# An Antibody on the Helical Face of a Bacillus Monooxygenase

## The surface being covered

The binder covers a patch built mostly from two helical stretches of the target, with a loop residue at the edge of each. The patch is mixed: acidic side chains on one side, an arginine near the middle, and greasy residues towards the end of the second stretch. The target is a putative quinol monooxygenase from Bacillus, and the sequence shown may be only one domain of it.

Target sequence: MIIIHAIFQVDPAKKQSFLEEIQPLLHGSREESGNVSYDLYKDTEKENVYTMVEVWKDGEAVASHNTSEHFTSFVRACL

The first stretch contributes Ser17, Glu20, Glu21 and Pro24, with Lys14 in a nearby loop. The second runs from Asn66 to Cys78 and leads into Leu79. Arg76 sits where the antibody's two chains meet, touched by both.

The binder is an antibody Fv, a heavy and a light variable domain, numbered sequentially along each chain.

Starting design: VH: EVQLVQSGAEVKKPGASVKVSCKASGYTITDYFTYWVRQAPGQGLEWIGEILPKLNRINFNEKFKSRATLTVDTSTSTAYLELSSLRSEDTAVYYCARGNGFPYWGQGTLVTVSS VL: DIQMTQSPSSLSASVGDRVTITCKASQNVYYFVAWFQQKPGKAPKGLIRSATTLQSGVPSRFSGSGSGTDFTLTISSLQPEDFATYYCQQDYSVTITFGQGTKVEIK

Folding the sequences together gives this model.
Amino acid sequence: MIIIHAIFQVDPAKKQSFLEEIQPLLHGSREESGNVSYDLYKDTEKENVYTMVEVWKDGEAVASHNTSEHFTSFVRACL
Amino acid sequence: EVQLVQSGAEVKKPGASVKVSCKASGYTITDYFTYWVRQAPGQGLEWIGEILPKLNRINFNEKFKSRATLTVDTSTSTAYLELSSLRSEDTAVYYCARGNGFPYWGQGTLVTVSS
Amino acid sequence: DIQMTQSPSSLSASVGDRVTITCKASQNVYYFVAWFQQKPGKAPKGLIRSATTLQSGVPSRFSGSGSGTDFTLTISSLQPEDFATYYCQQDYSVTITFGQGTKVEIK
């Protein structure tokens, strides 16, 4: 079981597009057979900071996720 | 000011390899994707692949995967595309571009493959 | 691979005309579409990213719309410097693909 915390510091000017672009990532990740959970949380004190808390069955599940279209497209939009 | 400056034109024979350089300035090359795109004479744009050093990500168009190598030298802020086993169909202008929506492109490198 | 099909392949227009170019994806690409302008002998230039977002320094007469499979680039009042070839591109799938291009010519 692998637990990942990914922290996003979101440019305030791009916050709406971030929330739209991340939806395919959320839905696609939850449909992967190796995914236990995939949830986006907002920081209650730090404006524009979000944390993805991910639980995966094993390293192969994480490797599969990292090559998915929903992950690849999101990374391209950010970087 | 963001700039991508590519190496000069190349003439190659079939079966050879070519290595095109793309020097980035005005940003940290490891923080963004570098994309490689080519355009054959009179044709449209064809994506070759991408590299993002920060996350150790490299993706290829399957058409090129067996022949293409993408690298980045962080000390010189330079990305490289190497394409092996060249054929006449590989004659094209090769472009590098920076990620996050492709806002910046290199000037292009003409690679001519002829016998 | 996701195919991007542009319409029309070419068009002739006059300065001041409203020009519309469409792009259809063979599968859902959500908002992951960009538009590029290319003049002869030059590298492409990014106009629009994420279907609707204007790139920095691009004139406001350019706009993008659409989501899913149907996308549109609009030039509200064509200018002499806008005669070029335009490409759409999707980067949702692992393999990035471009439309075949639309050549905009002076009438």
């Amino acid at each position: 079981m692998i637990i990942i915390h990914a922290i996003f510091q979101v440019d305030p000017a791009k916050k709406q597009s971030f929330l739209e672009e991340i939806q395919p990532l959320l839905h696609g990740s939850r449909e992967e057979s190796g995914n236990v959970s995939y949830d986006l949380y907002k920081d209650t004190e730090k404006e524009n900071v979000y944390t993805m808390v991910e639980v995966w069955k094993d390293g192969e599940a994480v490797a599969s996720h990292n090559t998915s279209e929903h992950f690849t497209s999101f990374v391209r939009a950010c970087l | 000011e963001v700039q991508l400056v590519q190496s000069g034109a190349e003439v190659k024979k079939p079966g050879a390899s070519v290595k095109v350089s793309c020097k980035a300035s005005g940003y940290t090359i490891t923080d963004y994707f570098t994309y490689w795109v080519r355009q054959a004479p009179g044709q449209g744009l064809e994506w070759i692949g991408e590299i993002l050093p920060k996350l150790n990500r490299i993706n290829f168009n399957e058409k090129f995967k067996s022949r293409a190598t993408l690298t980045v030298d962080t000390s010189t802020s330079t990305a490289y595309l190497e394409l092996s086993s060249l054929r006449s169909e590989d004659t094209a202008v090769y472009y590098c571009a920076r990620g996050n929506g492709f806002p910046y492109w290199g000037q292009g490198t003409l690679v001519t493959v002829s016998s | 691979d996701i195919q991007m099909t542009q319409s029309p392949s070419s068009l002739s227009a006059s300065v001041g005309d409203r020009v519309t170019i469409t792009c259809k994806a063979s599968q859902n690409v959500y908002y992951f579409v960009a538009w590029f302008q290319q003049k002869p002998g030059k590298a492409p230039k990014g106009l629009i990213r994420s279907a609707t977002t204007l790139q920095s320094g691009v004139p406001s007469r350019f706009s993008g719309s659409g989501s899913g499979t149907d996308f549109t680039l609009t030039i509200s009042s064509l200018q002499p410097e806008d005669f070029a070839t335009y490409y759409c591109q999707q980067d949702y799938s692992v393999t990035i693909t471009f439309g075949q291009g639309t050549k905009v010519e002076i009438k």

Every structure and every verdict on binding here is computed, drawn from how a structure prediction model rates the interface, and none is measured. Each mutant is compared with the incumbent, the best design so far, and replaces it only when it is predicted to bind better.

## The first heavy-chain loop

In a hypothetical where the incumbent acquires histidine in place of heavy Phe33, which direction would binding move? Phe33 sits in CDR-H1, where it packs against the target's Val75, Arg76 and Leu79 and shares a backbone-to-backbone hydrogen bond with Leu79.

Result: Downward, most likely, and by a large margin; the incumbent stays. The model now docks the antibody differently, with His33 against the target's Ser33, outside the original patch. Losing the original placement probably accounts for the drop, but the contacts do not show why one substitution would shift the whole antibody.

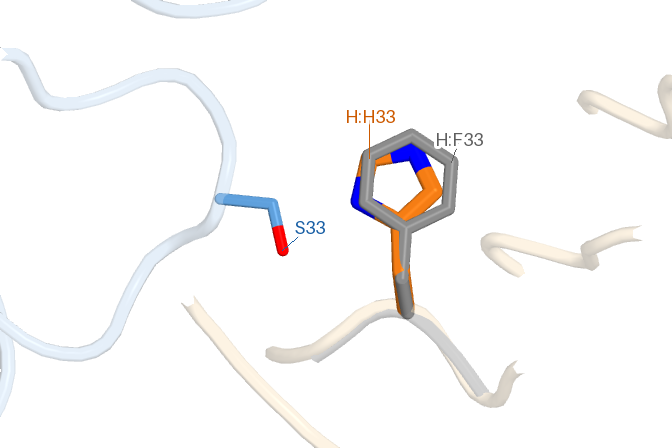
Histidine (orange) in place of heavy Phe33 (gray), with the old binder laid onto the new pose and the target's Ser33 in blue. Here and below, any dashes link polar atoms that lie close in one sampled model; a bond that most other predictions lack is treated as absent in the text.

Histidine in place of heavy Tyr32: good idea or bad idea for binding? Tyr32, the neighbor in CDR-H1, rests on the target's Leu79.

Result: Neither, really. Predicted binding holds about steady, and the incumbent stays. His32 has only a faint contact with Leu79. Nearby, heavy Tyr35 now packs against Arg76, and heavy Asn100 contacts Ala77 and hydrogen-bonds to its backbone, while light Asp91 loses its packing on Arg76. The small gains may offset the losses.

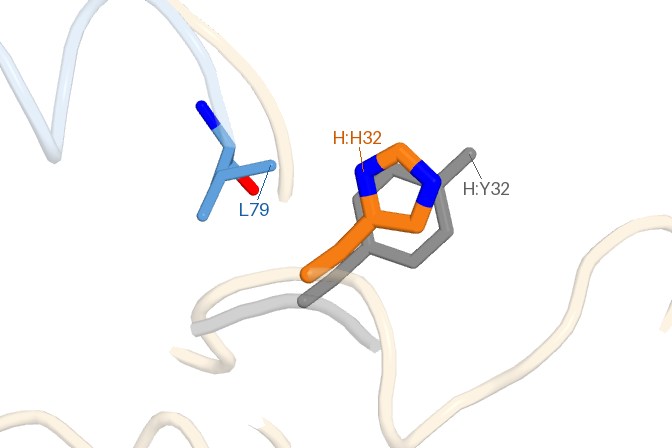
Histidine in place of heavy Tyr32, with the target's Leu79.

## The light chain's first and third loops

Could glutamate in place of light Tyr92 weaken the interaction with the target? Tyr92 is in CDR-L3, its ring lying against the target's Glu69, His70 and Ser73.

Result: Yes, it likely weakens it, and severely; the incumbent stays. The model no longer settles on a placement it trusts, so there are no new contacts to interpret. A plausible reason is charge: the substitution puts a negative side chain where the target already has Glu69, and gives up an aromatic ring.

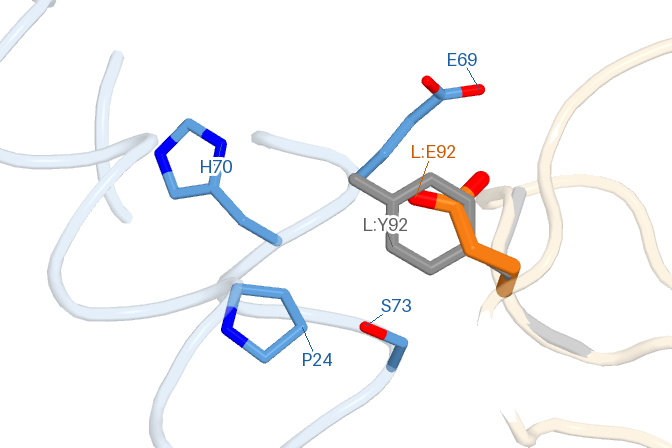
Glutamate in place of light Tyr92, laid onto the earlier design's pose, with the target's Pro24, Glu69, His70 and Ser73.

In the computational model, does tyrosine in place of light Phe32 tighten or loosen the complex? Phe32, in CDR-L1, packs against the target's Glu21, Pro24 and Ser73.

Result: Neither; predicted binding is about the same, and the incumbent stays. Tyr32 touches Ser73 and Phe74 instead. Both side chains carry an aromatic ring of similar size, which may be why the change of neighbors costs so little.

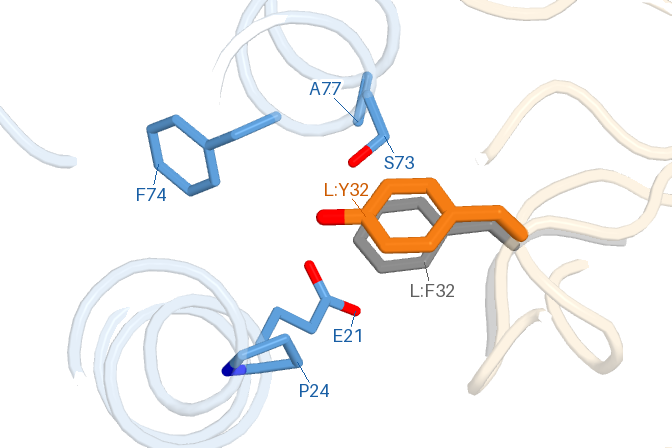
Tyrosine in place of light Phe32, with the target's Glu21, Pro24, Ser73, Phe74 and Ala77.

Is binding gained or reduced with leucine in place of light Asp91? Asp91 is in CDR-L3. Its backbone hydrogen-bonds to the target's Arg76, and its side chain packs there too.

Result: Gained, by the model's estimate, and clearly so. This mutant becomes the incumbent. Leu91 keeps the backbone hydrogen bond but not the packing on Arg76, while heavy Asn100 picks up contact with Cys78. Removing a negative charge beside an arginine might be expected to hurt, and these contacts do not really explain the improvement.

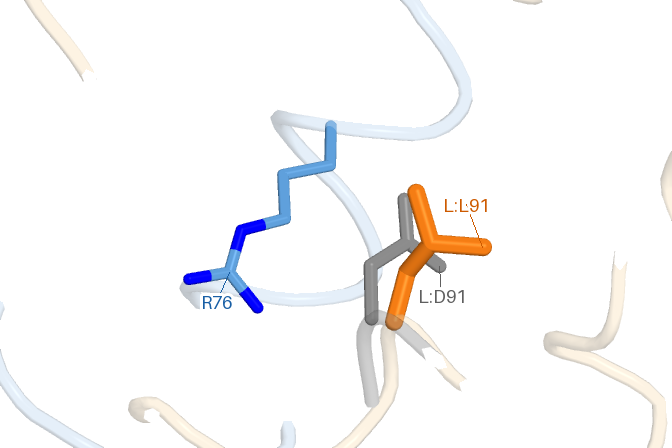
Leucine in place of light Asp91, with the target's Arg76.

Suppose the incumbent, now carrying Leu91, acquires threonine in place of light Val94: which direction would binding move? Val94 is also in CDR-L3, and it meets the target through a backbone hydrogen bond to Arg76.

Result: Probably nowhere; predicted binding stays about flat, and the incumbent stays. The backbone of Thr94 bonds to Glu69 as well as Arg76. Because the contact belongs to the backbone, exchanging one side chain for another of similar size probably matters little.

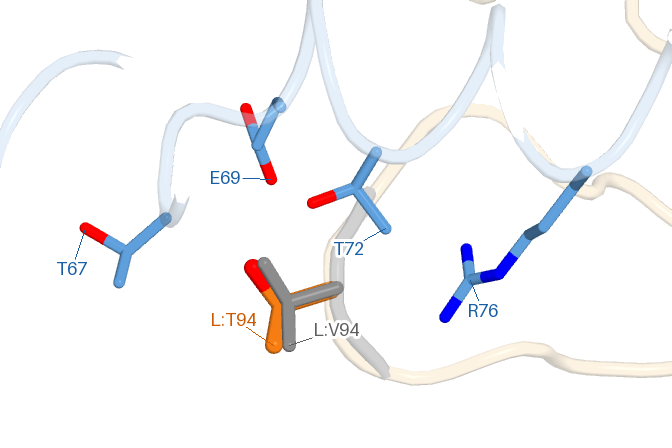
Threonine in place of light Val94, with the target's Thr67, Glu69, Thr72 and Arg76.

Isoleucine in place of light Tyr31: good idea or bad idea for binding? Tyr31 is in CDR-L1, between two residues that touch the target, yet has no steady contact of its own.

Result: Good idea; predicted affinity rises clearly, and this mutant becomes the incumbent. Ile31 packs against the target's Glu20 and Glu21, and light Ser50 now packs on Glu21 as well. One reading is that this spot suits a side chain smaller than tyrosine's bulky ring.

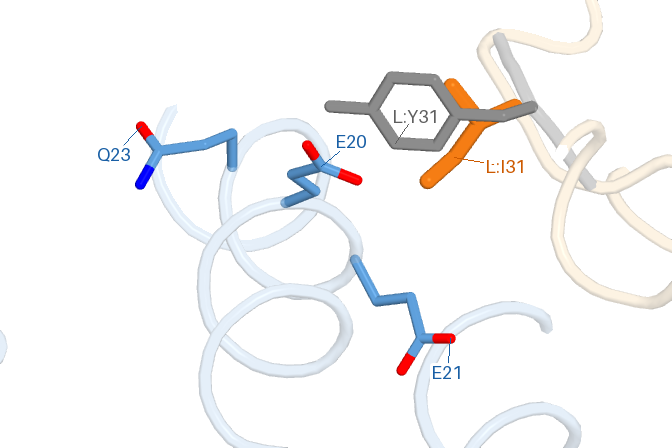
Isoleucine in place of light Tyr31, with the target's Glu20, Glu21 and Gln23.

## Heavy CDR-H1 and light CDR-L2

Could histidine in place of heavy Phe33 weaken the interaction, now that the incumbent carries light Leu91 and Ile31? Phe33 still packs against the target's Val75, Arg76 and Leu79, with its backbone hydrogen bond to Leu79.

Result: Unlikely; predicted binding should stay similar, and the incumbent stays. His33 keeps the packing on Val75 and Arg76 and the backbone bond, and its side chain adds a hydrogen bond to the backbone of Leu79. Heavy Asn100 loses its own backbone bond there. The same substitution fared far worse in the starting design, so its effect appears to depend on the rest of the antibody. Possibly the newer light chain helps hold the original placement.

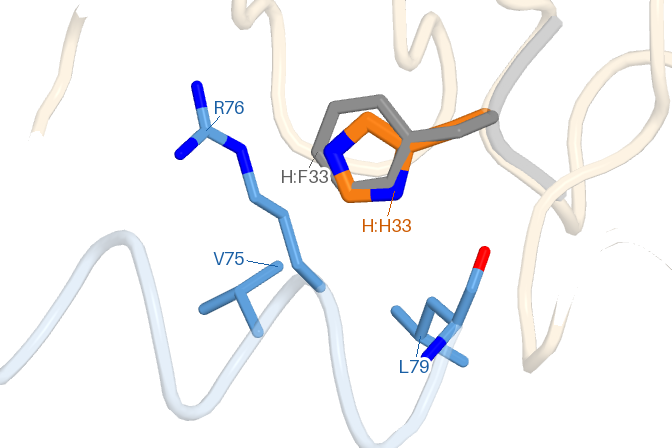
Histidine in place of heavy Phe33 in the design carrying light Leu91 and Ile31, with the target's Val75, Arg76 and Leu79.

In the computational model, does leucine in place of light Gln55 tighten or loosen the complex? Gln55 is in CDR-L2 and has no steady contact with the target.

Result: Neither; the predicted strength is about unchanged, and the incumbent stays. Leu55 does not reach the target either. Elsewhere, light Arg49 trades a hydrogen bond to the backbone of Ala77 for one to Ser17, and light Leu91 packs on Arg76. A side chain that stays clear of the target probably has little direct say.

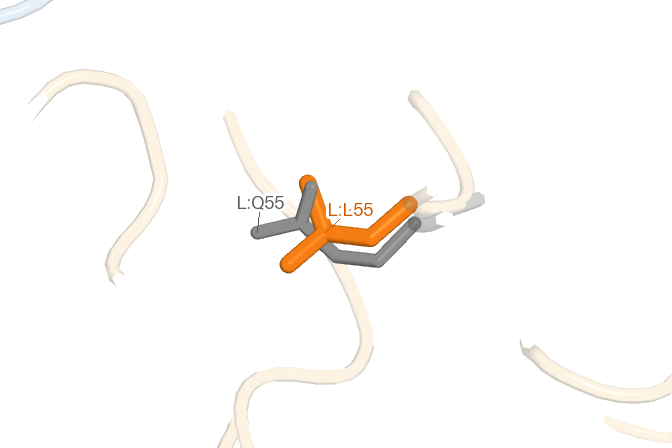
Leucine in place of light Gln55, with no target residue close enough to be drawn.

## Light CDR-L1, residue by residue

Is binding gained or reduced with valine in place of light Phe32? In the incumbent, Phe32 packs against the target's Glu21, Pro24, Ser73 and Ala77.

Result: Reduced, according to the model, and plainly; the incumbent stays. Val32 has only a slight contact with Ser73. Light Ile31 loses its packing on Glu21, and light Tyr92 swaps Ser73 for His70. Valine is smaller and has no ring, so it probably cannot fill the space that phenylalanine fills. Tyrosine, which keeps the ring, held steady here.

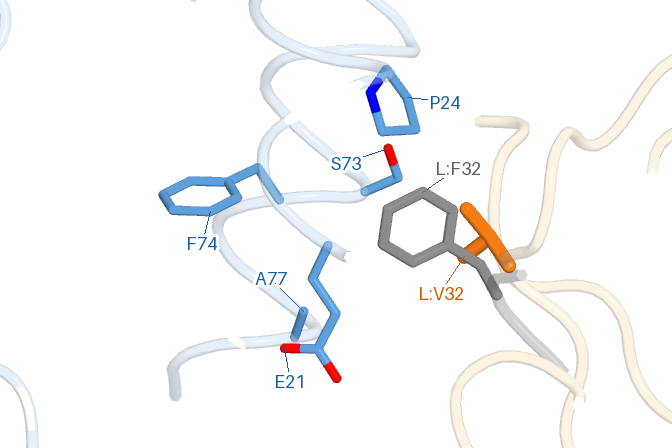
Valine in place of light Phe32, with the target's Glu21, Pro24, Ser73, Phe74 and Ala77.

If the incumbent acquires phenylalanine in place of light Tyr30, which direction would binding move? Tyr30 packs against the target's Pro24.

Result: Probably nowhere; the prediction is about level, and the incumbent stays. Phe30 packs on Pro24 just as before. The two residues differ only by a hydroxyl group, so the ring is probably what counts.

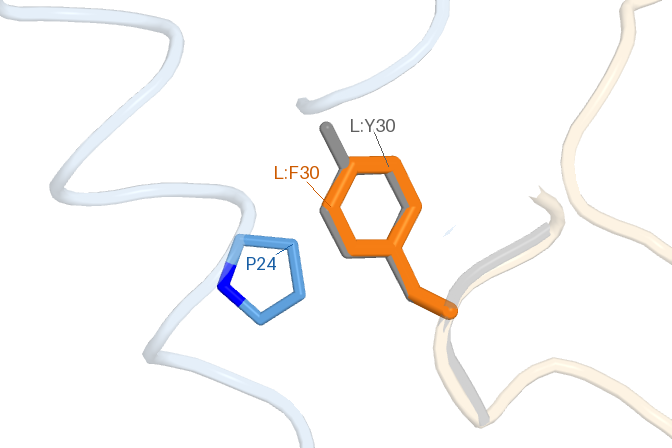
Phenylalanine in place of light Tyr30, with the target's Pro24.

Threonine in place of light Ile31: good idea or bad idea for binding? Ile31 packs against the target's Glu20 and Glu21.

Result: Neither, really. Predicted binding holds about steady, and the incumbent stays. Thr31 only grazes Glu21, and light Ser50 loses its packing there, but light Leu91 now packs on Arg76 and light Tyr92 on His70. Threonine is also much smaller than tyrosine, which fits the idea that modest size matters here more than a firm grip on the glutamates.

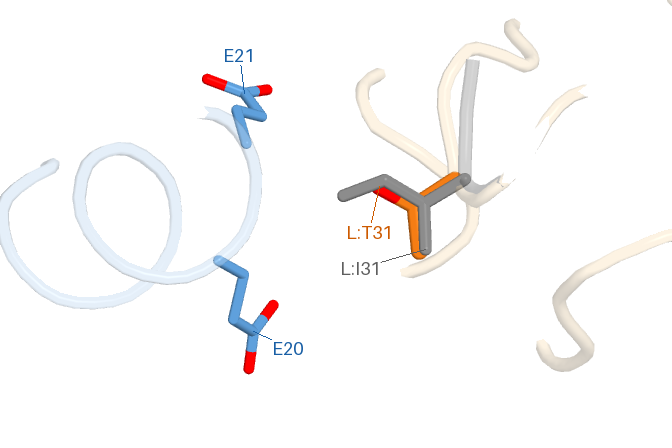
Threonine in place of light Ile31, with the target's Glu20 and Glu21.

## Light CDR-L3 and heavy CDR-H2

Could threonine in place of light Ser93 weaken the interaction with the target? Ser93, in CDR-L3, offers a backbone hydrogen bond to the target's Arg76.

Result: Unlikely; predicted binding should stay similar, and the incumbent stays. Thr93 keeps that bond and packs against Glu69, while light Tyr92 adds contact with His70. The preserved backbone bond may explain the steadiness, and the extra packing brings no visible benefit.

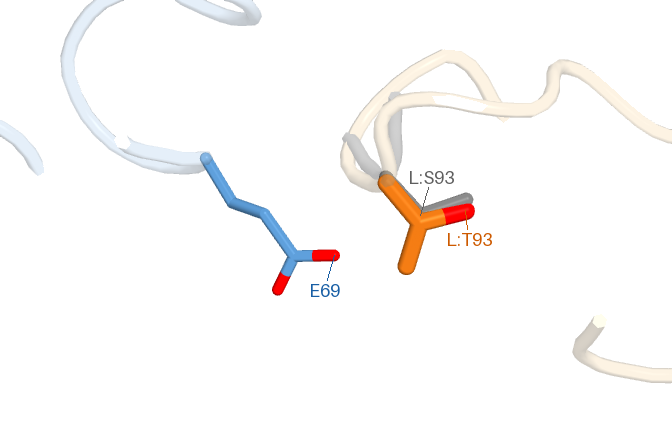
Threonine in place of light Ser93, with the target's Glu69.

In the computational model, does aspartate in place of heavy Leu52 tighten or loosen the complex? Leu52 is in CDR-H2 and packs against the target's Leu79.

Result: It loosens the predicted complex, plainly, and the incumbent stays. Asp52 hardly meets Leu79. A charged side chain is a poor partner for a greasy leucine, which likely explains the loss.

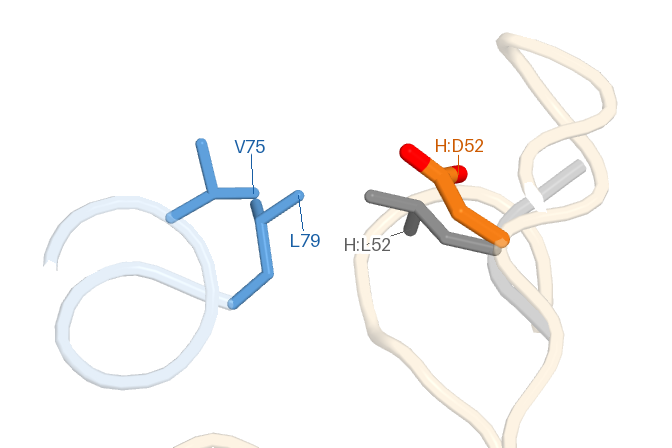
Aspartate in place of heavy Leu52, with the target's Val75 and Leu79.

Is binding gained or reduced with leucine in place of light Val94? Val94 still relies on its backbone hydrogen bond to the target's Arg76.

Result: Neither; predicted binding is about unchanged, and the incumbent stays. The backbone of Leu94 bonds to both Glu69 and Arg76, and its side chain packs on Glu69 and Thr72. As with threonine, the backbone bond survives, and the added contacts do not register as a gain.

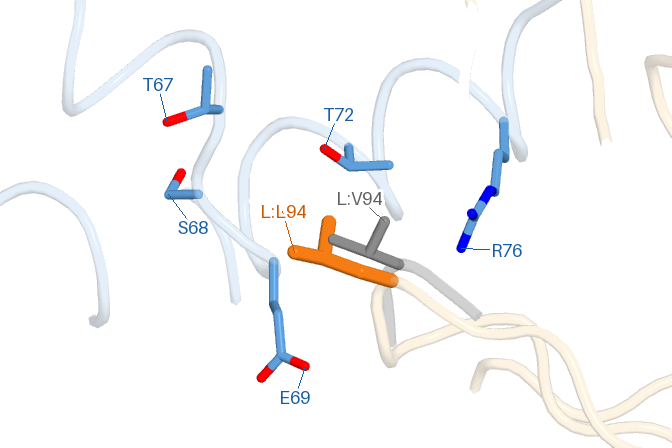
Leucine in place of light Val94, with the target's Thr67, Ser68, Glu69, Thr72 and Arg76.

## The best design

The best design carries two substitutions, both in the light chain: leucine in place of Asp91 and isoleucine in place of Tyr31. Together they are predicted to bind far better than the starting design.

Best design: VH: EVQLVQSGAEVKKPGASVKVSCKASGYTITDYFTYWVRQAPGQGLEWIGEILPKLNRINFNEKFKSRATLTVDTSTSTAYLELSSLRSEDTAVYYCARGNGFPYWGQGTLVTVSS VL: DIQMTQSPSSLSASVGDRVTITCKASQNVYIFVAWFQQKPGKAPKGLIRSATTLQSGVPSRFSGSGSGTDFTLTISSLQPEDFATYYCQQLYSVTITFGQGTKVEIK

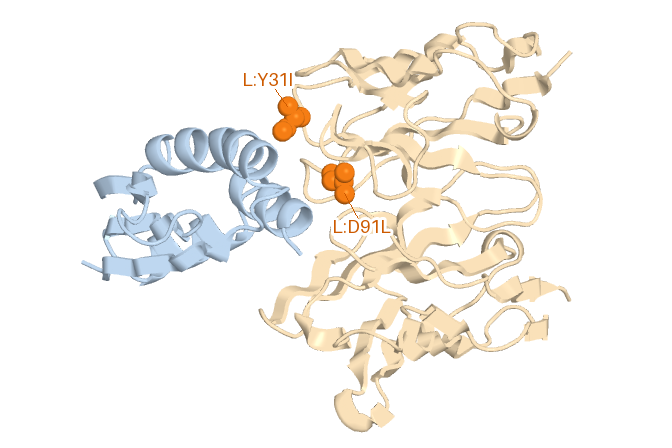
The whole final complex, target in pale blue and binder in pale orange, with the side chains that differ from the start as orange spheres.

## What this target wants from a binder

At the target's Leu79, the predictions favor a greasy side chain at heavy position 52 and disfavor a negative one. Heavy Phe33 packs in the same area; histidine there is tolerated in the improved design but not in the starting one, so phenylalanine is the safer choice. Heavy Tyr32 is more forgiving.

Near Pro24 and Ser73, light position 32 calls for an aromatic ring: phenylalanine and tyrosine serve about equally, and valine falls short. Light position 30 accepts either of those rings, though nothing smaller is tested. Light position 31 favors isoleucine or threonine over tyrosine.

Around Glu69, the predictions warn against a negative charge at light position 92, where tyrosine works. At light position 91 leucine is preferred to aspartate, for reasons the contacts leave open. Light positions 93 and 94 work mainly through their backbones and tolerate the modest side-chain changes tried, while light position 55 stays out of contact.

Two heavy-chain contacts are never tested: Glu50, which forms a salt bridge with the target's Arg76, and Arg57, which hydrogen-bonds to Thr72 and the backbone of Asn66. Their charge and polarity suit those partners, so keeping them is the cautious choice.